Interface swaps in a minibinder against a bacterial dienelactone hydrolase domain-containing protein

Target, a dienelactone hydrolase domain-containing protein: MPSRQIKNTTRDNKTYDGYLSEPEGDDKVPCILLIPAIFGTDDEMMELADAWGADGFVVTVPDIFWRVMPGPTADMEKAFGRYQAFDVEQGYKDVEDLLKMLRTNPRCNGKVAVLGYCFGGRYAQYAAARLGADAAGAFHGTMIEAELNPMPPTSCSVSYHFGTEDPVVPMETVEQIRAAFAGHDHAAIITHDGARHNFSMPTKEGYHAGVAATSRQAVLEAFNTLKKG

Starting binder: GRLRELMREFRRELRRARREGDAEEFRDILLRYFRKFEERGAIEDFFFALMLDFLFESKAVRSKKDRKEFRKEAREFRKFMKRMARQ

Modelled complex:
């Protein structure tokens, strides 16, 4: 699995770190912008990115908290502090710049998806709704409900996964999201019985191997539709 | 399920203590529920949910009186987090 550190460039010519993983070979493939959880682009996120890369996508994971405190952190207090200090409006602009850069990647087939773990779910939804992402996925995504106006176009495949035991994203919030997508033929808003927050992340207390596999397969099916374009 | 119900119960207790302005009860609720989540192997769930609650309540808090009480609660929460993260 080829992978490397990369630099991302903002519209005002600032740079920050990222991670890239891509499939073997020279074929043009769809791309995934993977927005990490609050711990940043740590070893776990890079391993998850490698797995998506092995499925036939160019995957990038930006150091999304770079404006607040660059680099990954395992310290819960520092991670929360970065989330609290994160400028959402500036984050939207950074995601837009990242998508533009990903579309110019020589391995890109012209299709891009945004995938979010926890924190990243908001930006997957925002990108689908406002930035022309071709598909969106999220695992236990937070604050997706803040981005339900506008909704993504119905041509955008959406696959959002939640646990019924997740106290961070309660079922009332999931019901709000599901209702907003009621008229969207390519959206899957799926709950998994017994799953907790971070069910998709192997190093976390809430990890659930079976739900992680099932939910990942559903997102992969949605993203594989981009391989035909 | 049991974890989601526990968190709902915790949030209800926390909102009540805020309305009554009882800082000592607020601290007692944090410790009591930390122990309940700890017993269930769900400390990460507890801290994540509570952190997000503080994040969004801070954006919704508009009156001067409410802001003062919220900042006081936020300081107690940060002290609690530091104490429990290394203990």
């Amino acid at each position: 699995m080829p992978s490397r550190q990369i630099k991302n460039t903002t519209r005002d010519n600032k740079t920050y770190d990222g991670y890239l993983s891509e499939p073997e070979g020279d074929d043009k493939v769809p791309c995934i912008l993977l927005i990490p959880a609050i711990f940043g682009t740590d070893d776990e996120m890079m391993e998850l990115a490698d797995a998506w890369g092995a499925d036939g996508f160019v995957v990038t994971v930006p150091d999304i908290f770079w404006r607040v405190m660059p680099g990954p952190t395992a310290d819960m207090e520092k991670a929360f502090g970065r989330y609290q200090a994160f400028d959402v409006e500036q984050g939207y602009k950074d995601v837009e710049d990242l998508l533009k850069m990903l579309r110019t990647n020589p391995r890109c087939n012209g299709k891009v998806a945004v995938l979010g773990y926890c924190f990243g779910g908001r930006y997957a939804q925002y990108a689908a709704a406002r930035l022309g992402a071709d598909a969106a996925g999220a695992f236990h995504g937070t604050m997706i409900e803040a981005e339900l106006n506008p909704m993504p176009p119905t041509s955008c495949s959406v696959s959002y996964h939640f646990g019924t035991e997740d106290p961070v994203v309660p079922m009332e919030t999931v019901e709000q999201i599901r209702a907003a997508f009621a008229g969207h033929d390519h959206a899957a808003i799926i709950t998994h019985d017994g799953a907790r927050h971070n069910f998709s992340m192997p190093t976390k207390e809430g990890y659930h191997a079976g739900v992680a596999a099932t939910s990942r397969q559903a997102v992969l099916e949605a993203f594989n539709t981009l391989k035909k374009g | 399920g049991r974890l989601r119900e526990l968190m709902r119960e915790f949030r209800r207790e926390l909102r009540r203590a805020r309305r009554e302005g009882d800082a000592e009860e607020f601290r007692d609720i944090l410790l009591r529920y930390f122990r309940k989540f700890e017993e269930r192997g769900a400390i990460e769930d507890f801290f994540f949910a509570l952190m997000l609650d503080f994040l969004f309540e801070s954006k919704a808090v508009r009156s001067k009186k409410d802001r003062k009480e919220f900042r006081k609660e936020a300081r107690e929460f940060r002290k609690f987090m530091k104490r429990m993260a290394r203990q």

Every structure and outcome here reflects a computational prediction of the interface, not a laboratory measurement.

Candidate 1. The A42W, D45W, A49H mutant looked, in prediction, like a large step backward from the starting design, which remained the incumbent. Binder D45, in helix 3, had formed a salt bridge with target R196 and rested against P167. Binder A49 had contacted target V168, while A42 only grazed target R196 and E205. The mutant could not be placed on the target with confidence. Lost charge pairing and crowding by larger side chains were both plausible causes, but no swap could be blamed individually.

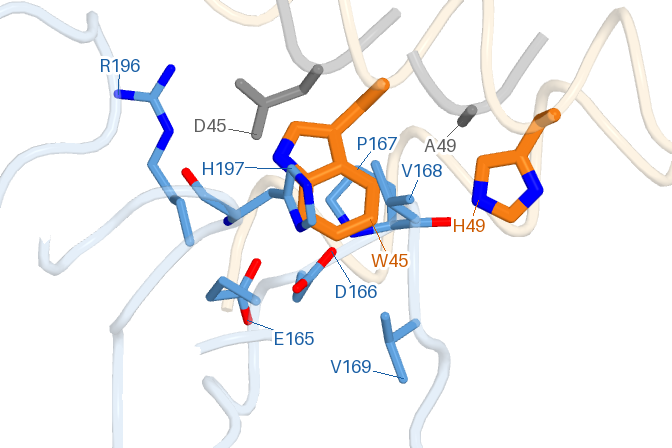
D45W and A49H overlaid on the earlier pose near target P167, V168 and R196, with old side chains in gray, new ones in orange and target residues in blue. Each close-up shows one of several predicted models, with close polar atoms joined by dashes; some don't hold up in repeat predictions, and the text doesn't count them.

Candidate 2. Once R11Y, A49L and M51N were in the sequence, predicted affinity was far lower. Binder R11, in helix 1, had hydrogen-bonded to the backbone of target P167. In helix 3, A49 had lain against target V168, and M51 against target M76 and F80. No reliable binding mode emerged. Tyrosine may have lost the hydrogen bond, leucine may have been too large, or asparagine too polar for its hydrophobic neighbors.

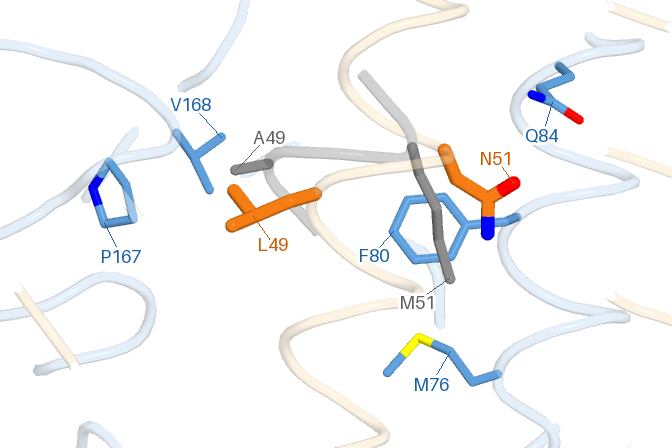
M51N and A49L with target M76, F80, Q84, P167 and V168.

Candidate 3. Carrying F48Y, the binder was predicted to bind much like the incumbent, and the swap was not kept. F48, in helix 3, had nestled among target I38, F39, M76, V168 and H197. Tyrosine retained these partners and also reached target F80. The site apparently accommodated the hydroxyl group without gaining from it.

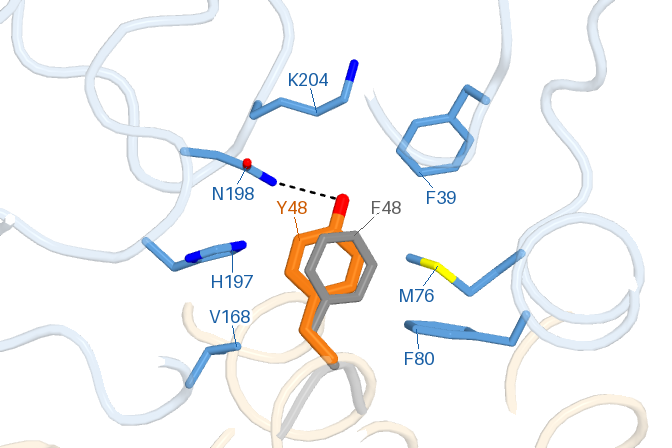
F48Y with target F39, M76, F80, V168 and H197.

Candidate 4. The complex bearing D45M was predicted to be far looser than that of the incumbent. Methionine could not reproduce the aspartate's salt bridge with target R196, and the binder had no well-defined placement. This single swap suggested that the short, acidic side chain mattered and that a hydrophobic one was no substitute, even beside target P167.

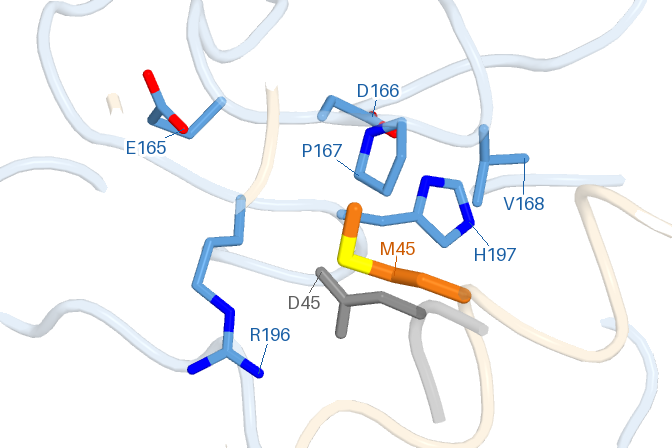
D45M overlaid on the earlier pose near target D166, P167, R196 and H197.

Candidate 5. The E44N variant was computed to bind much less tightly than the incumbent. Binder E44, early in helix 3, had lain against target K204 and E205 and made backbone-mediated hydrogen bonds with E205. Removing a negative charge close to E205 might have been expected to help, yet no dependable complex was obtained. The reach of glutamate, or its attraction to the neighboring lysine, may have outweighed that repulsion.

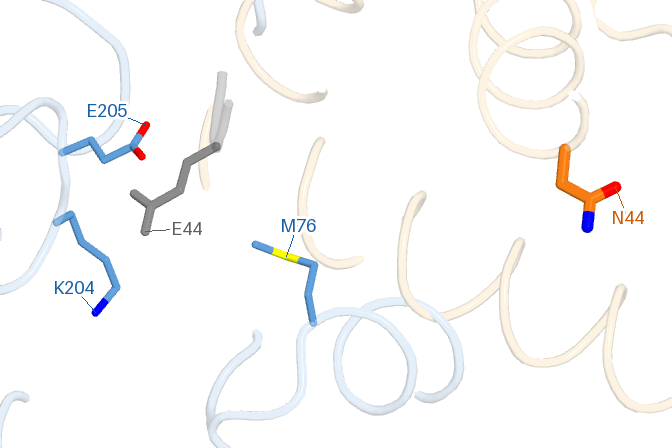
E44N overlaid on the earlier pose near target M76, K204 and E205.

Candidate 6. The prediction for F48I was that it strengthened binding, and this candidate became the incumbent. Isoleucine kept target V168 and H197 but gave up the ring's contacts with I38, F39 and M76. Elsewhere, binder L3 gained contact with target P167, while binder R4 lost its backbone hydrogen bond to target E165 and binder L52 lost contact with target V168. A smaller, branched side chain may have let the helix settle more comfortably, although the contacts alone did not explain the gain.

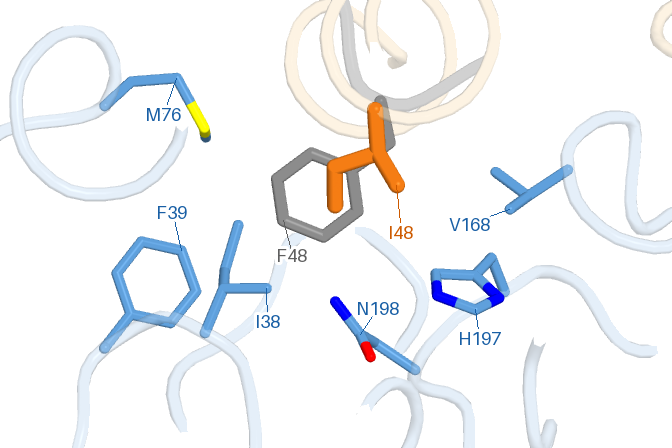
F48I with target I38, F39, M76, V168 and H197.

Candidate 7. The R2E, R4Q, L52V mutant looked like an improvement in predicted binding, and all three swaps were carried forward. Binder position 2 kept its backbone hydrogen bond to target E165. Binder R4 had bonded to the backbone of target T164 and leaned on M171, whereas glutamine bonded to the backbones of T164, D166 and M171 and lay against E165, D166 and P170. In helix 3, V52 retained target Y83 and T142 and recovered V168. Binder M51, F54 and R78 also gained contacts with target I38, F80 and E77, respectively. An amide suits exposed backbone, and valine may have allowed a closer approach, but the contributions were not separated.

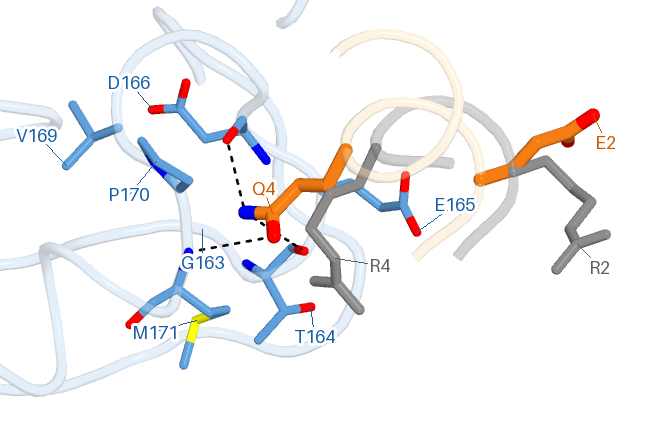
R4Q and R2E with target T164, E165, D166, P170 and M171.

Candidate 8. With A49S, M51L and L55S in helix 3, predicted affinity was essentially unchanged, and the incumbent stood. Binder S49 still met target V168, and binder S55 still met target Y83. Leucine at position 51 kept target F80 but exchanged I38 and M76 for Y83, and binder R11 lost its bond to the backbone of target P167. These positions appeared to tolerate small polar or conservative replacements, at least in combination.

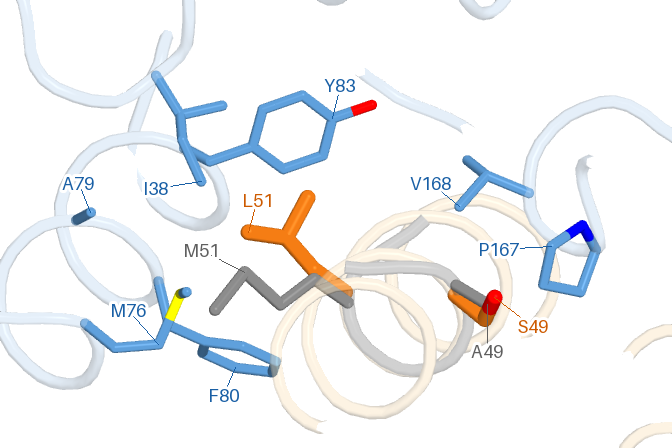
M51L and A49S with target I38, M76, F80, Y83 and V168.

Candidate 9. Carrying E44K, the binder was predicted to bind far worse than the incumbent. Lysine offered a charge complementary to target E205, but the glutamate's packing and hydrogen bonds gave way to an uncertain placement of the whole binder. Repulsion from target K204 was one possible cause. Together with E44N, the result suggested that glutamate itself suited this site, despite the like charge nearby.

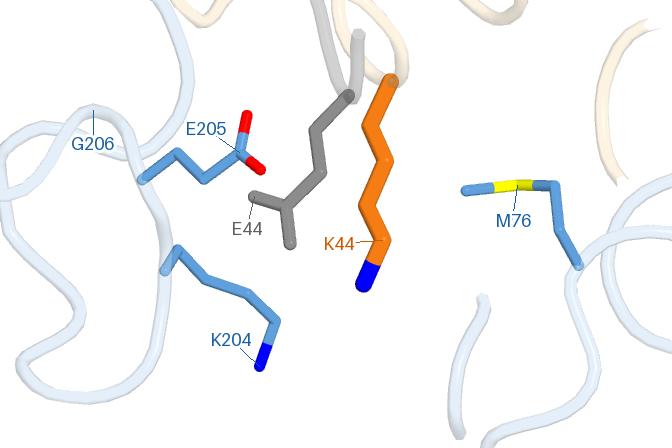
E44K with target M76, K204, E205 and G206.

Candidate 10. The modelled complex bearing I43P was likely much looser than that of the incumbent. Binder I43, near the start of helix 3, had hydrogen-bonded through its backbone to target E205. Proline, which has no amide hydrogen to donate, only brushed target R196 and E205. The binder shifted, bringing its F46 and A49 onto target P167 and losing the backbone bonds from its E2 and L3 to target E165. The bond at position 43 therefore seemed to help hold the wider interface in register.

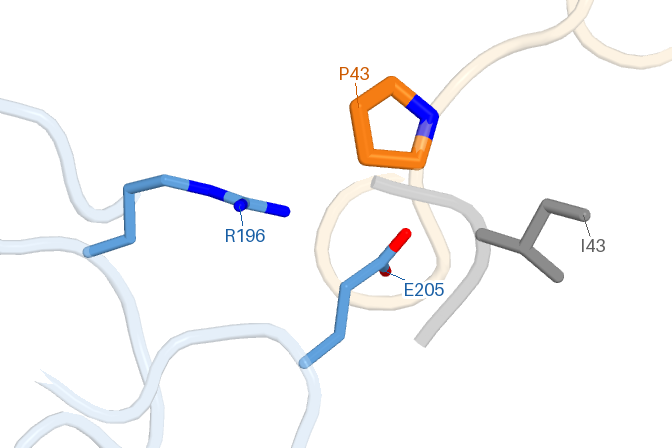
I43P with target R196 and E205.

Candidate 11. The L3I variant was computed to bind far less tightly than the incumbent. Binder L3, at the start of helix 1, had made a backbone hydrogen bond to target E165 and lain against P167 and R196. Isoleucine kept no persistent contact, and the binder moved, detaching its E2 and Q4 from target E165 and T164. New contacts along helix 3 did not compensate. Branching next to the backbone may have fitted poorly here, although size and hydrophobicity were conserved.

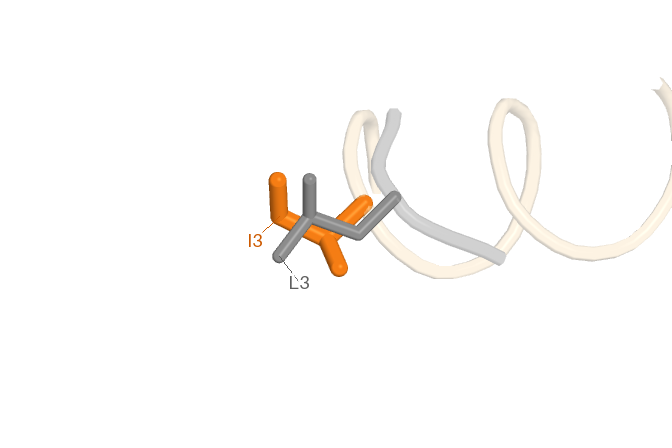
L3I with the earlier binder overlaid on the new pose and no target residue near enough to be drawn.

Candidate 12. G41H was predicted to strengthen binding, and this candidate became the incumbent. In the loop before helix 3, histidine kept the backbone hydrogen bond that glycine had made to target R196. The new contacts arose elsewhere, between binder I48 and target I38 and M76, and between binder F56 and target E145. Because histidine gained no partner of its own, the benefit was probably indirect, perhaps through a less flexible loop.

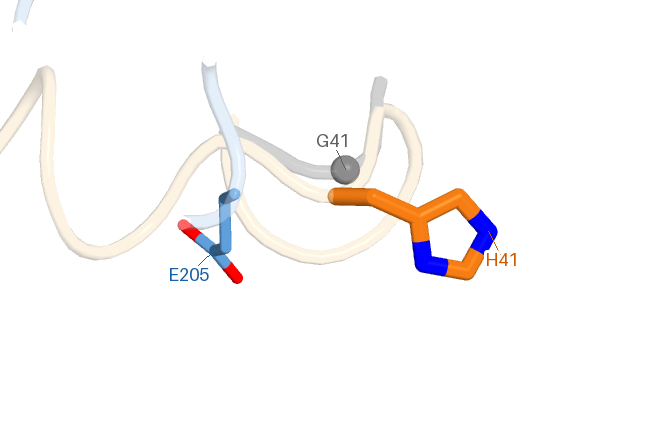
G41H with target E205.

Candidate 13. The R78A mutant looked like a step backward in predicted binding. Binder R78, in helix 4, had formed a salt bridge with target E77 and stretched across E77 and F80, whereas alanine scarcely reached E77. Binder I48 and F56 also lost the contacts they had just acquired. The long, basic side chain seemed to support this edge of the interface through both charge and packing.

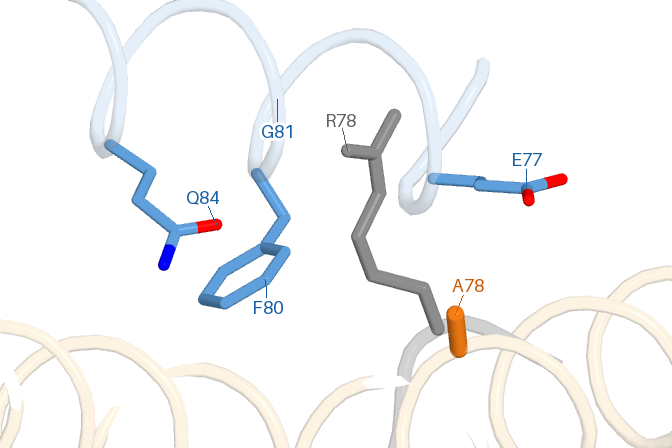
R78A with target E77, F80, G81 and Q84.

Candidate 14. Once L3D was in the sequence, predicted affinity fell sharply. Aspartate touched target P167 but lacked the leucine's backbone bond to target E165 and its packing against R196, with which it formed no salt bridge. Binder Q4 also lost contact with E165. Repulsion from this acidic target loop may have contributed, but the similar result for L3I pointed to a need for the shape of leucine as well.

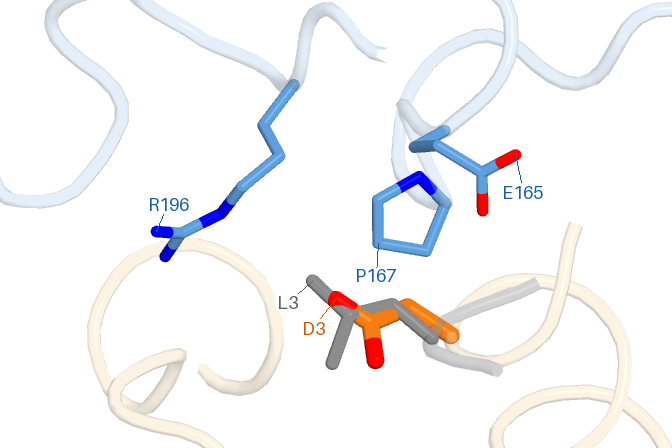
L3D with target E165, P167 and R196.

Candidate 15. Carrying L3Y, Q4K and D45Y, the binder was predicted to bind far worse than the incumbent. The swaps replaced the leucine lying against target R196, the aspartate paired with that same arginine, and the glutamine bonded to the backbone of target T164. No trustworthy arrangement was found. Earlier single swaps at binder positions 3 and 45 made both plausible causes, while the effect of Q4K remained unknown.

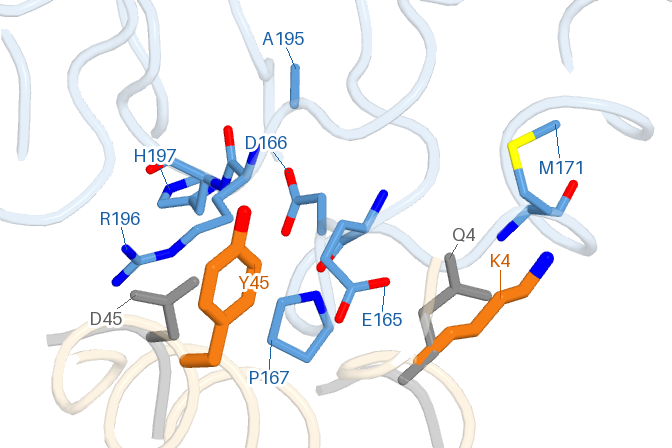
D45Y and Q4K overlaid on the earlier pose near target E165, P167, M171 and R196.

Candidate 16. The complex bearing F56M, K59W and F77E was predicted to be looser than that of the incumbent. In helix 3, M56 kept target M143 but lost E145, while W59 reached target R122 and A146 from a previously unengaged position. In helix 4, binder F77 had rested on target F80, and its glutamate replacement only skimmed target F80 and Q84. Binder F54 also lost target F80, and binder R78 ceased packing against target E77. Poorer coverage of this target helix may have outweighed the tryptophan's new contacts, although no swap was tested alone.

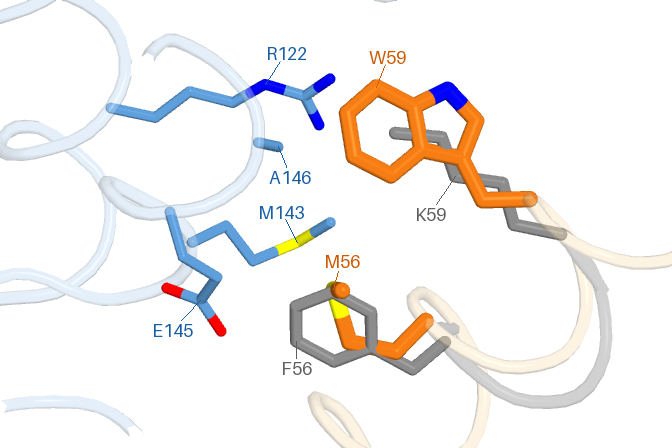
F56M and K59W with target R122, M143, E145 and A146.

Candidate 17. The K82R variant was computed to bind about as tightly as the incumbent and was not kept. In helix 4, arginine preserved the lysine's contact with target E77 and added a salt bridge to it. The extra pairing may have offered little because binder R78 already engaged the same carboxylate.

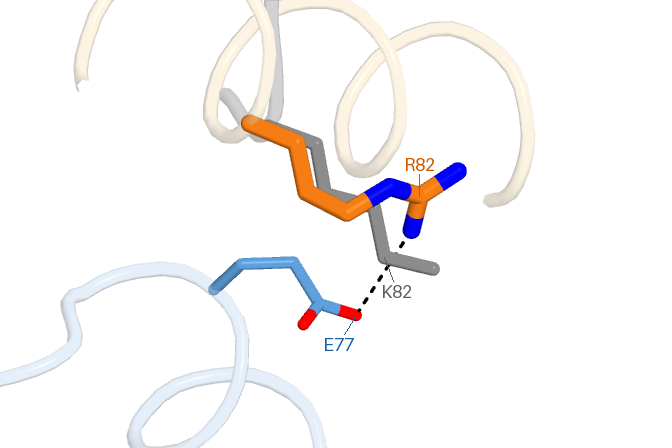
K82R with target E77.

The best design overall was candidate 12, which carried R2E, R4Q, G41H, F48I and L52V. It was predicted to bind far better than the starting design, with a confidently modelled interface.

Final binder: GELQELMREFRRELRRARREGDAEEFRDILLRYFRKFEERHAIEDFFIALMVDFLFESKAVRSKKDRKEFRKEAREFRKFMKRMARQ

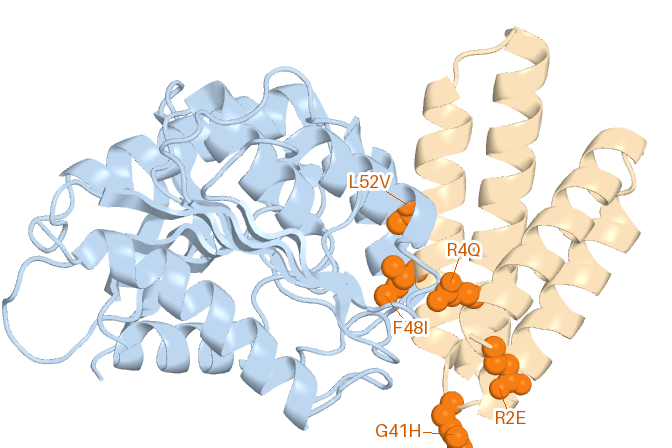
The whole final complex, with the target in pale blue, the binder in pale orange and side chains that differ from the start as orange spheres.

Against the target's loops, the predictions favored precise polar anchoring. Binder positions 2 to 4 hydrogen-bonded to target T164 and E165, with leucine preferred at 3 and glutamine at 4 belonging to a beneficial combination. Binder positions 41 and 43 to 45 held target R196, K204 and E205. The preferences there were histidine over glycine at 41, a residue with a backbone amide hydrogen at 43, glutamate at 44 and aspartate at 45.

Against target I38, M76, F80, Y83 and V168, the predictions favored a largely hydrophobic face on binder helix 3. It carried isoleucine rather than an aromatic ring at 48, a small residue at 49, methionine or leucine at 51 and valine at 52, although the last three positions were varied only in combinations. Binder F54, F77 and M81 covered target F80, and arginine at binder position 78 paired with target E77. The changes to avoid, by these predictions, were removing the acids at 44 or 45, placing proline at 43, replacing leucine at 3 even with its isomer, and truncating the arginine at 78.